# Side-chain swaps in an antibody Fv against a Dothideomycetes bHLH protein

Target, a bHLH domain-containing protein from Dothideomycetes: MSPSPSDPPAERPRLTEAQKKENHIRSEQKRREAIREGFDRLANIVPGMYGQGRSEAVVLEATIKYMRNKILERQQIIAEAQAKGINTTGWELPKETVEACEAQLKRVQEEQLQQQQQQQQQQNSK

Starting antibody Fv: VH: QVQLKESGPGLVAPSQSLSITCTVSGLILAFSKLNWVRQPPGKGLEWLGMIEPDGSTDYNSTLKSRLSISKDNSKSQIFLKMNSLQTIDDARYYCVRTRVTDNALDYWGQGTLVTVSA VL: QAVVTQESALTTSPGETVTLTCRSSTGAVADGHFANWVQEKPDHLFTGLIGATSIRVPGVPARFSGSLIGDKAALTITGAQTEDEAIYFCALWYINHIVFGGGTKLTVL

Co-folded model of the target and the binder:
């Protein structure tokens, strides 16, 4: 008389409701600590952000700008080297990374132009 | 070869506006972080503001109400506008590149002299 | 409101080592200020030397080095040359703003 292979084990230890709640609280505290440590590390690397780790939105926005600017600077270096006839094989970032960066810049530029046109229409309607 | 060239009016009447253009060659302006800096005669350097590749700007807080920085990537030009000029604004005005890798102010234009005449 | 302070003038001789300093009114200069050094020669010829405290701009001679010494940023010229006679500005970043020092006139005799 053996249970079928699909039957769950009848006598597995189960966590109490208090143990489940305690494990959840500990897991959430570890998650929050990891996130805070991540922002502290970013703030220590990103120019102008040191000591700002508690301002998460500010650090994140600065990090995004910094990453885009680093990608663009590399593209500039590659273009300058190619104009001088230097072999740039192996210098390239993944194509998807560059395309995502350029798409983000295009969106920011379009948003600024749209805001400019809306402000001009408001002034003209007065 | 990287070249930054400022072009401005030379003389400006008091209370009028200043407009200066910096023409950029040898760099892709759309990828570049640029600053405006001035040097009054016989004095040190004063940072006015910067413009990022994404078009966002930051300004010297004491001058912010009078300054506007913009660019046109298709013409490879950045622009400085300053309102309500007085004789204290006499200076040579420079455009300057910030390198993202190390924040170096590495490339400087020759500057354009602006005199506010009474 | 930050004030950046440099020596007004220094004199050295060819082959000597000279150190210029850069102090912040807000406290110790740290790597987060990304200390810059810029050289001005006649007539209004500006050249960037150092960014991020110690990183030399490509093409700048190896005799120029940047560091933090105590609470200050420092530019050290090891084996000064007569062509190093110039005015040297430091610049410190305060988050996204830049403040220049008053400049140090270096004379090489």
């Amino acid at each position: 008389m053996s249970p079928s292979p699909s039957d769950p084990p009848a006598e597995r230890p189960r966590l109490t409701e208090a143990q489940k709640k305690e494990n959840h609280i500990r897991s959430e505290q570890k998650r929050r600590e990891a996130i805070r440590e991540g922002f502290d590390r970013l703030a220590n690397i990103v120019p102008g952000m040191y000591g700002q780790g508690r301002s998460e939105a500010v650090v994140l926005e600065a990090t995004i700008k910094y990453m885009r600017n680093k990608i663009l600077e590399r593209q500039q270096i590659i273009a300058e080297a190619q104009a001088k006839g230097i072999n740039t094989t192996g210098w390239e970032l993944p194509k998807e990374t560059v395309e995502a960066c350029e798409a983000q810049l295009k969106r920011v530029q379009e948003e600024q132009l749209q805001q400019q046109q809306q402000q001009q229409q408001q002034q003209n309607s007065k | 070869q990287v070249q930054l060239k400022e072009s401005g009016p030379g003389l400006v009447a008091p209370s009028q506006s200043l407009s200066i253009t910096c023409t950029v060659s040898g760099l892709i302006l759309a990828f570049s972080k640029l600053n405006w800096v001035r040097q009054p005669p016989g004095k040190g350097l004063e940072w006015l503001g910067m413009i990022e590749p994404d078009g966002s700007t930051d300004y010297n807080s004491t001058l912010k109400s009078r300054l506007s920085i913009s660019k046109d990537n298709s013409k490879s030009q950045i622009f400085l506008k300053m309102n309500s000029l007085q004789t204290i604004d006499d200076a040579r005005y420079y455009c300057v590149r910030t390198r993202v890798t190390d924040n170096a102010l590495d490339y400087w234009g020759q500057g354009t002299l602006v005199t506010v005449s009474a | 409101q930050a004030v950046v302070t440099q020596e007004s003038a220094l004199t050295t001789s060819p082959g000597e080592t000279v150190t210029l300093t850069c102090r912040s009114s807000t406290g110790a200069v740290a790597d987060g200020h990304f200390a810059n050094w810029v050289q001005e020669k006649p007539d209004h010829l500006f050249t960037g030397l150092i960014g991020a405290t110690s990183i030399r701009v490509p093409g700048v001679p190896a005799r120029f080095s940047g560091s933090l010494i105590g609470d200050k940023a420092a530019l050290t010229i090891t084996g000064a040359q007569t062509e190093d006679e110039a005015i040297y500005f430091c610049a410190l970043w305060y988050i996204n703003h830049i403040v220049f020092g008053g400049g140090t006139k270096l004379t090489v005799l």

The starting heavy chain lies along a target helix from Lys65 to Gln76, while the light chain reaches Pro47 in a neighbouring loop. Antibody residues are labelled heavy or light and numbered sequentially along each chain; unlabelled residues belong to the target. All structures and effects on binding are computed predictions, not measurements. Each round is compared with the baseline, the best design so far.

## 1. Heavy L27H and heavy P53H

Heavy Leu27 in CDR-H1 rests against Gln76, and heavy Pro53 in CDR-H2 against Asn69 and Leu72. With histidine at both, the variant underperforms in silico and is dropped. It has no reliable pose. Either polar ring may fit poorly where a nonpolar side chain sat.

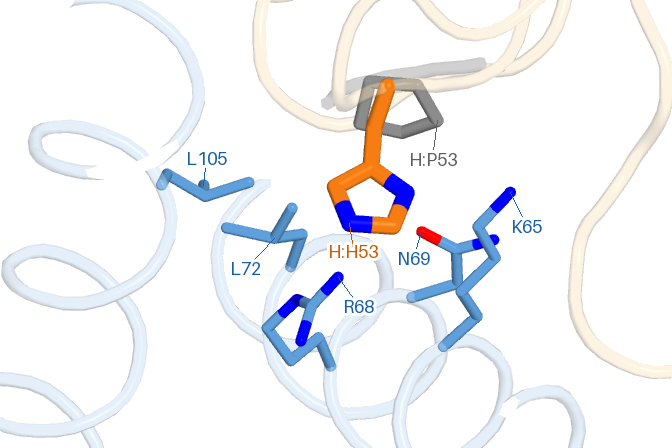
Heavy P53H laid onto the earlier pose near Arg68, Asn69 and Leu72, with the old side chain gray, the new one orange and target residues blue. Only one of the repeated predictions is pictured each time, with dashes for its possible hydrogen bonds; the text follows the consensus of the predictions, so the two can differ.

## 2. Light F34H

Light Phe34 in CDR-L1 packs against Pro47. Histidine comes out ahead in the prediction and enters the baseline. It keeps the Pro47 contact, while light Ala30 gains Tyr50, light Ile95 gains Gln52 and heavy Leu27 leaves Gln76. The smaller ring may let the light chain settle closer to the target loop.

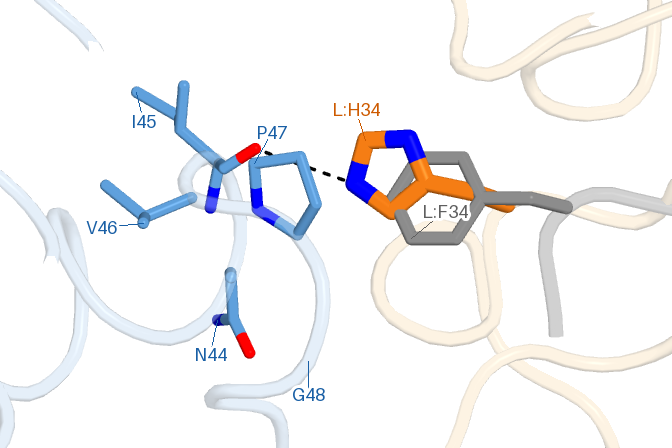
Light F34H beside Ile45, Val46 and Pro47.

## 3. Heavy I28G and heavy V100A

Heavy Ile28 packs against Gln76 and hydrogen-bonds to it through the backbone. Heavy Val100 in CDR-H3 sits among Tyr66, Asn69, Lys70 and Glu73, with a backbone hydrogen bond to Glu73. Trimming both leaves the design behind in the prediction, and the baseline stands. No dependable pose emerges, plausibly because too much packing surface is gone.

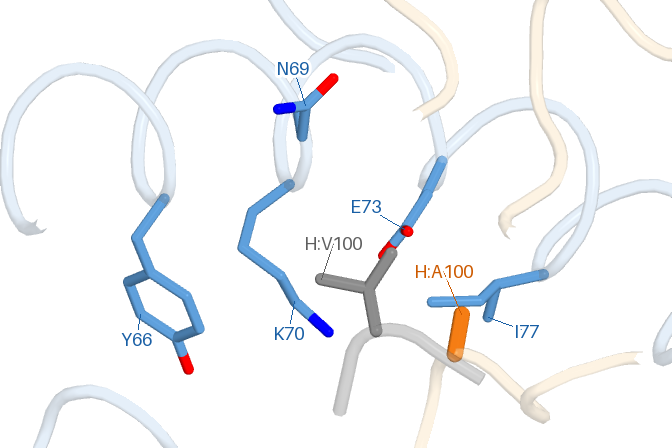
Heavy V100A with Tyr66, Asn69, Lys70 and Glu73.

## 4. Heavy D54I and heavy V100I

Heavy Asp54 in CDR-H2 forms a salt bridge with Arg68 and touches Val108; heavy Val100 occupies its niche by Tyr66. Isoleucine at both underperforms by a wide margin in silico and is discarded. The complex cannot be placed with confidence. Losing the charge pair is a likely cost, though crowding at heavy position 100 could also contribute.

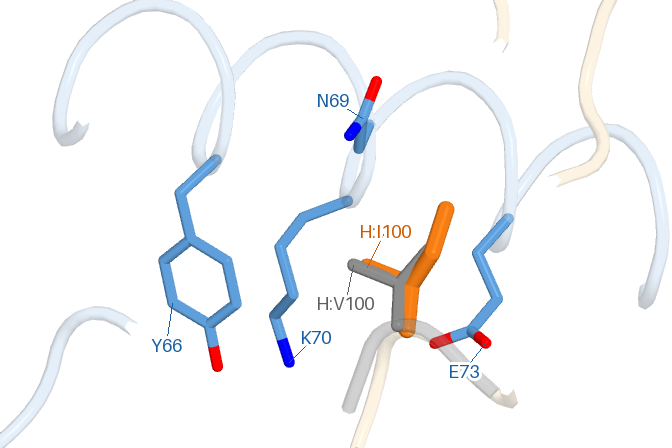
Heavy V100I laid onto the earlier pose among Tyr66, Asn69, Lys70 and Glu73.

## 5. Heavy G55I and light I95R

Heavy Gly55 in CDR-H2 only grazes Gln112, and light Ile95 in CDR-L3 leans on Gln52. The double swap outperforms the baseline in silico and replaces it. Heavy Ile55 packs against Gln109, Gln112 and Leu113 on a further helical stretch, and light Arg95 hydrogen-bonds to Gln52. Heavy Glu52 and Asp54 also gain salt bridges to Lys65. Filling the space beside the glycine probably helps, although this round cannot separate the swaps.

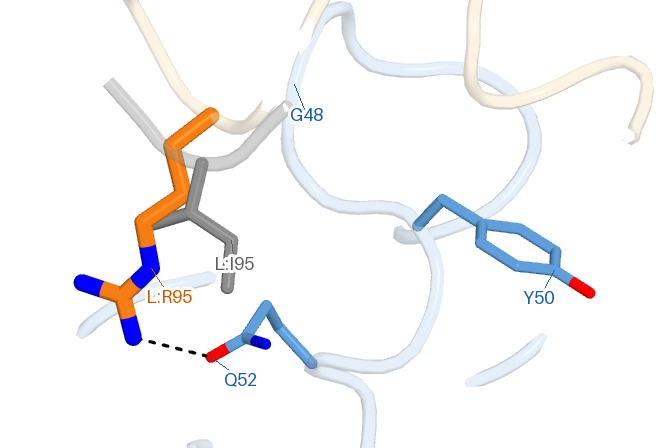
Light I95R near Gly48, Tyr50 and Gln52.

## 6. Heavy I55G and light H34Y

Heavy Ile55, which covers Gln109, Gln112 and Leu113, reverts to glycine, and light His34 on Pro47 becomes tyrosine. The prediction puts this pair behind, so neither is kept. Light Tyr34 still meets Pro47 and light Arg95 picks up Gly48, but heavy Gly55 merely brushes Gln112. The lost packing is the visible explanation; the larger ring may also matter.

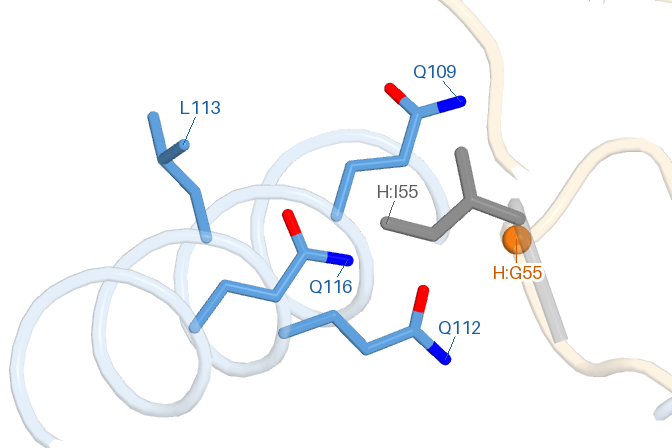
Heavy I55G facing Gln109, Gln112 and Leu113.

## 7. Light H97N

Light His97 in CDR-L3 has no consistent contact with the target. Asparagine comes out ahead in the prediction and is carried forward. It makes no steady contact either, but light Trp93 now packs against Pro47 and light Arg95 against Gln52, while heavy Glu52 loses its Lys65 salt bridge. The benefit appears indirect, perhaps through the shape of CDR-L3.

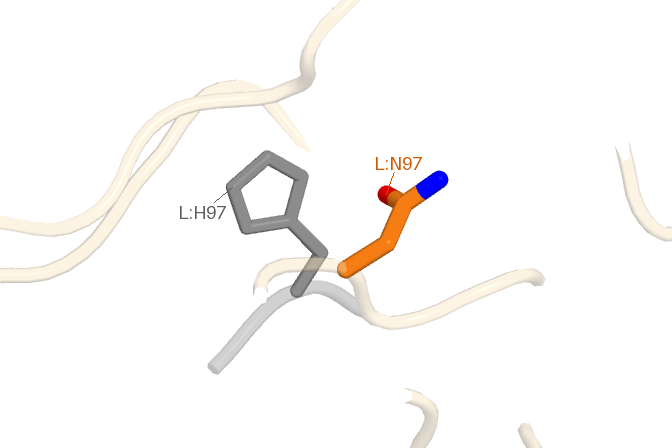
Light H97N, with no target residue close enough to draw.

## 8. Light D31E

Light Asp31 in CDR-L1 makes only glancing contact with Asn44. Glutamate performs about the same in silico, and the baseline retains aspartate. The longer side chain is equally peripheral, and apparently offers the same charge without finding a partner.

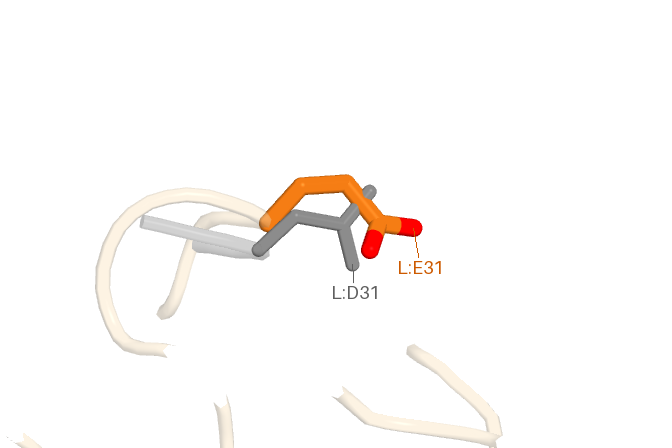
Light D31E, with no target residue within drawing range.

## 9. Light R95S

Light Arg95 packs against Gln52 and hydrogen-bonds to it. With serine, the prediction is essentially level, and arginine stays. Light Ser95 only skims Gly48 and Gln52, so the arginine's contacts seem to add little. This points indirectly to heavy Ile55 as the more useful swap of round 5.

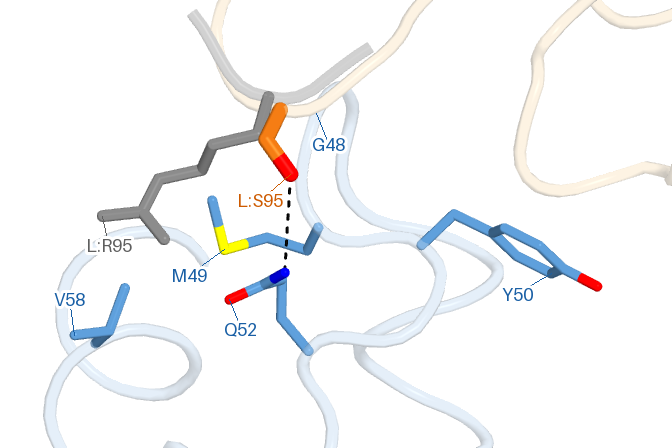
Light R95S near Gly48, Gln52 and Val58.

## 10. Heavy I55T and light A30L

Heavy Ile55 lies against Gln109, Gln112 and Leu113, and light Ala30 in CDR-L1 against Tyr50. Together the swaps underperform in silico and are set aside. Heavy Thr55 keeps Gln109 and hydrogen-bonds to Gln112 but loses Leu113. Light Leu30 stays on Tyr50, while light Trp93 leaves Pro47. A hydrogen bond may be a poor trade for nonpolar packing, or the leucine may disturb the light chain's fit.

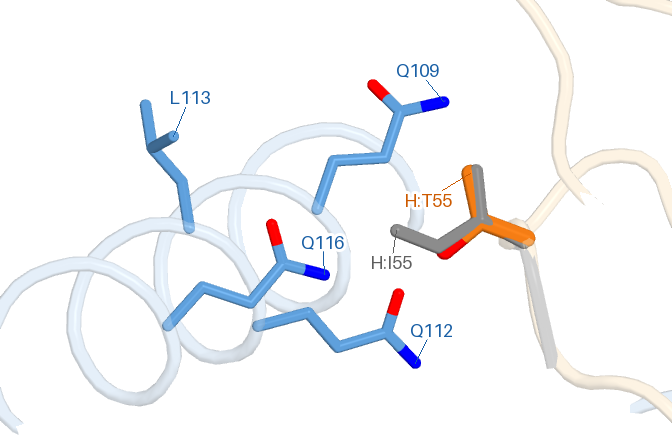
Heavy I55T alongside Gln109, Gln112 and Leu113.

## 11. Heavy F31Y and heavy V100F

Heavy Phe31 in CDR-H1 covers Leu72 and Gln76, and heavy Val100 nestles between Tyr66 and Glu73. The enlarged pair comes out behind in the prediction, leaving the baseline unchanged. Heavy Tyr31 keeps Leu72, trades Gln76 for Gln75 and hydrogen-bonds to Glu102. Heavy Phe100 exchanges packing on Tyr66 for a backbone hydrogen bond to it. Heavy Leu27 regains Gln76 and heavy Glu52 regains Lys65, but light Arg95 loses Gln52. The added bulk may unsettle the overall fit despite the new bonds.

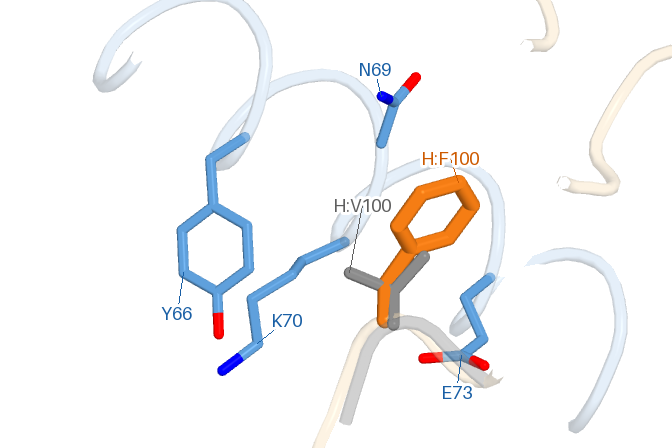
Heavy V100F against Tyr66, Asn69, Lys70 and Glu73.

## 12. Heavy P53H and light Y94N

Heavy Pro53 packs against Asn69 and Leu72, with a backbone hydrogen bond to Gln109; light Tyr94 in CDR-L3 scarcely reaches Gly48. This variant falls far behind in the prediction and is not retained. As in round 1, no trustworthy pose results. The shared histidine is the natural suspect, since proline is compact and constrains the loop, but it is never tested alone.

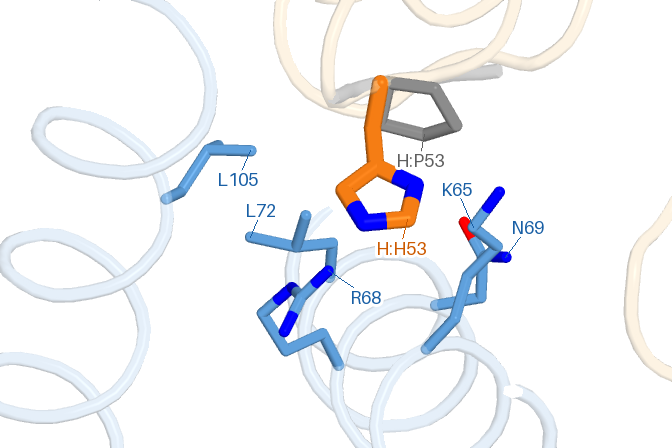
Heavy P53H with Arg68, Asn69, Leu72 and Leu105.

## 13. Heavy D54T and heavy S56K

Heavy Asp54 forms salt bridges with Lys65 and Arg68 and touches Val108, while heavy Ser56 hydrogen-bonds to Lys65. In silico the pair underperforms, and the baseline holds. Heavy Thr54 keeps only Val108, and heavy Lys56 lies against Gln112. The pose shifts: heavy Glu52 and Pro53 lose Asn69, heavy Ile28 moves its packing from Gln76 to Gln75, and heavy Gln1 and Leu27 reach Ala83 and Glu80. Removing an acid and adding a base probably makes CDR-H2 a poor match for this positive patch.

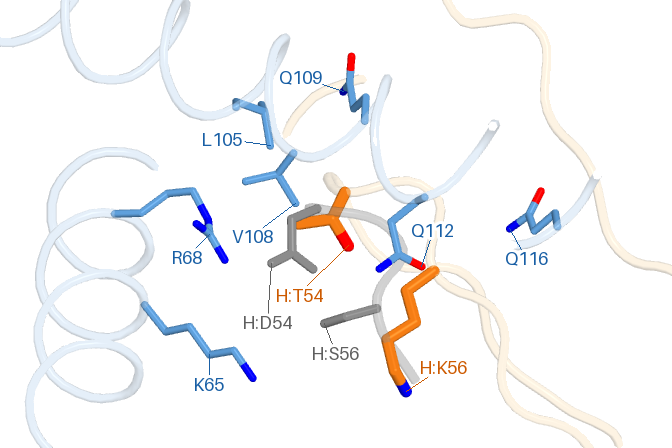
Heavy D54T and S56K near Lys65, Arg68, Val108 and Gln112.

## 14. Heavy K33I and light Y94F

Heavy Lys33 in CDR-H1 is in marginal contact with Asn69, as is light Tyr94 with Gly48. The variant outperforms the baseline in silico, and both swaps are kept. The new side chains remain just as marginal, but heavy Glu52 recovers its salt bridge to Lys65. Removing the antibody's lysine may favor that pairing, though direct contacts do not explain the gain or assign it to either swap.

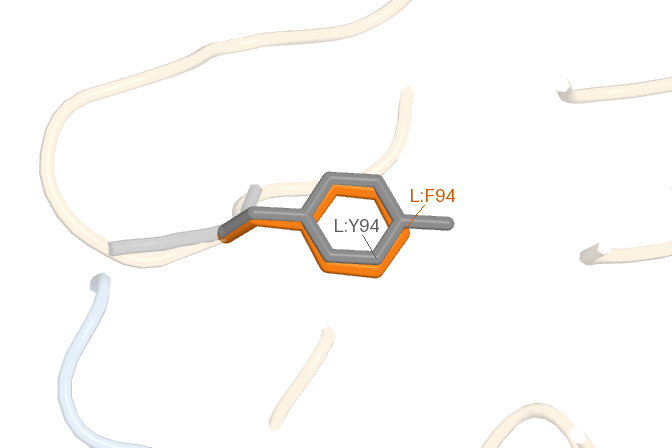
Light Y94F, with no target residue near enough to show.

## The resulting design and what the target favors

Best design overall: VH: QVQLKESGPGLVAPSQSLSITCTVSGLILAFSILNWVRQPPGKGLEWLGMIEPDISTDYNSTLKSRLSISKDNSKSQIFLKMNSLQTIDDARYYCVRTRVTDNALDYWGQGTLVTVSA VL: QAVVTQESALTTSPGETVTLTCRSSTGAVADGHHANWVQEKPDHLFTGLIGATSIRVPGVPARFSGSLIGDKAALTITGAQTEDEAIYFCALWFRNNIVFGGGTKLTVL

It carries heavy K33I and G55I with light F34H, Y94F, I95R and H97N. It comes out far ahead of the start in the prediction, with a confidently modelled interface.

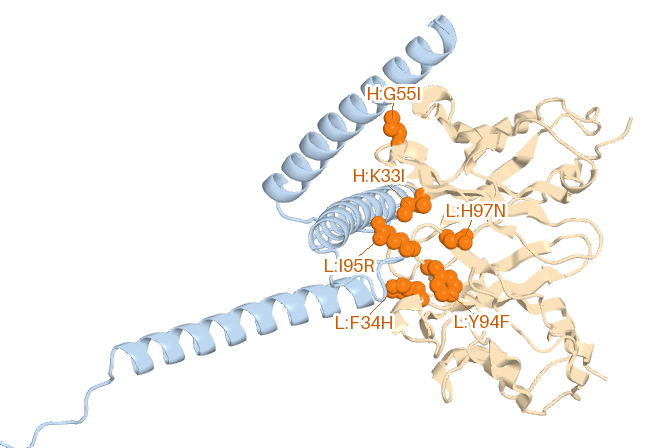
The whole final complex, with the target pale blue, the antibody pale orange and side chains that differ from the start as orange spheres.

The predictions favor a CDR-H2 that combines charge with packing. Acidic heavy Glu52 and Asp54 and small, polar heavy Ser56 meet the Lys65 and Arg68 patch. Compact heavy Pro53 fits against Asn69 and Leu72, and hydrophobic heavy Ile55 reaches Leu113. Along the helix, heavy Ile28 and Phe31 supply nonpolar cover around Gln76, heavy Val100 fills the niche by Tyr66, and heavy Thr101 hydrogen-bonds to Glu73.

At the target loop, they favor histidine at light position 34, which in the final model packs on Pro47 and hydrogen-bonds to the Ile45 backbone. Light Trp93 also meets Pro47, and small light Ala30 meets Tyr50. Light positions 31 and 95 tolerate the substitutes tried, while residues off the interface, such as light Asn97, can still help.

The predictions disfavor variants that remove the acid at heavy position 54, put histidine at 53, shrink 55 or resize 100. Each of those results comes from paired swaps, so the individual penalties remain inferences.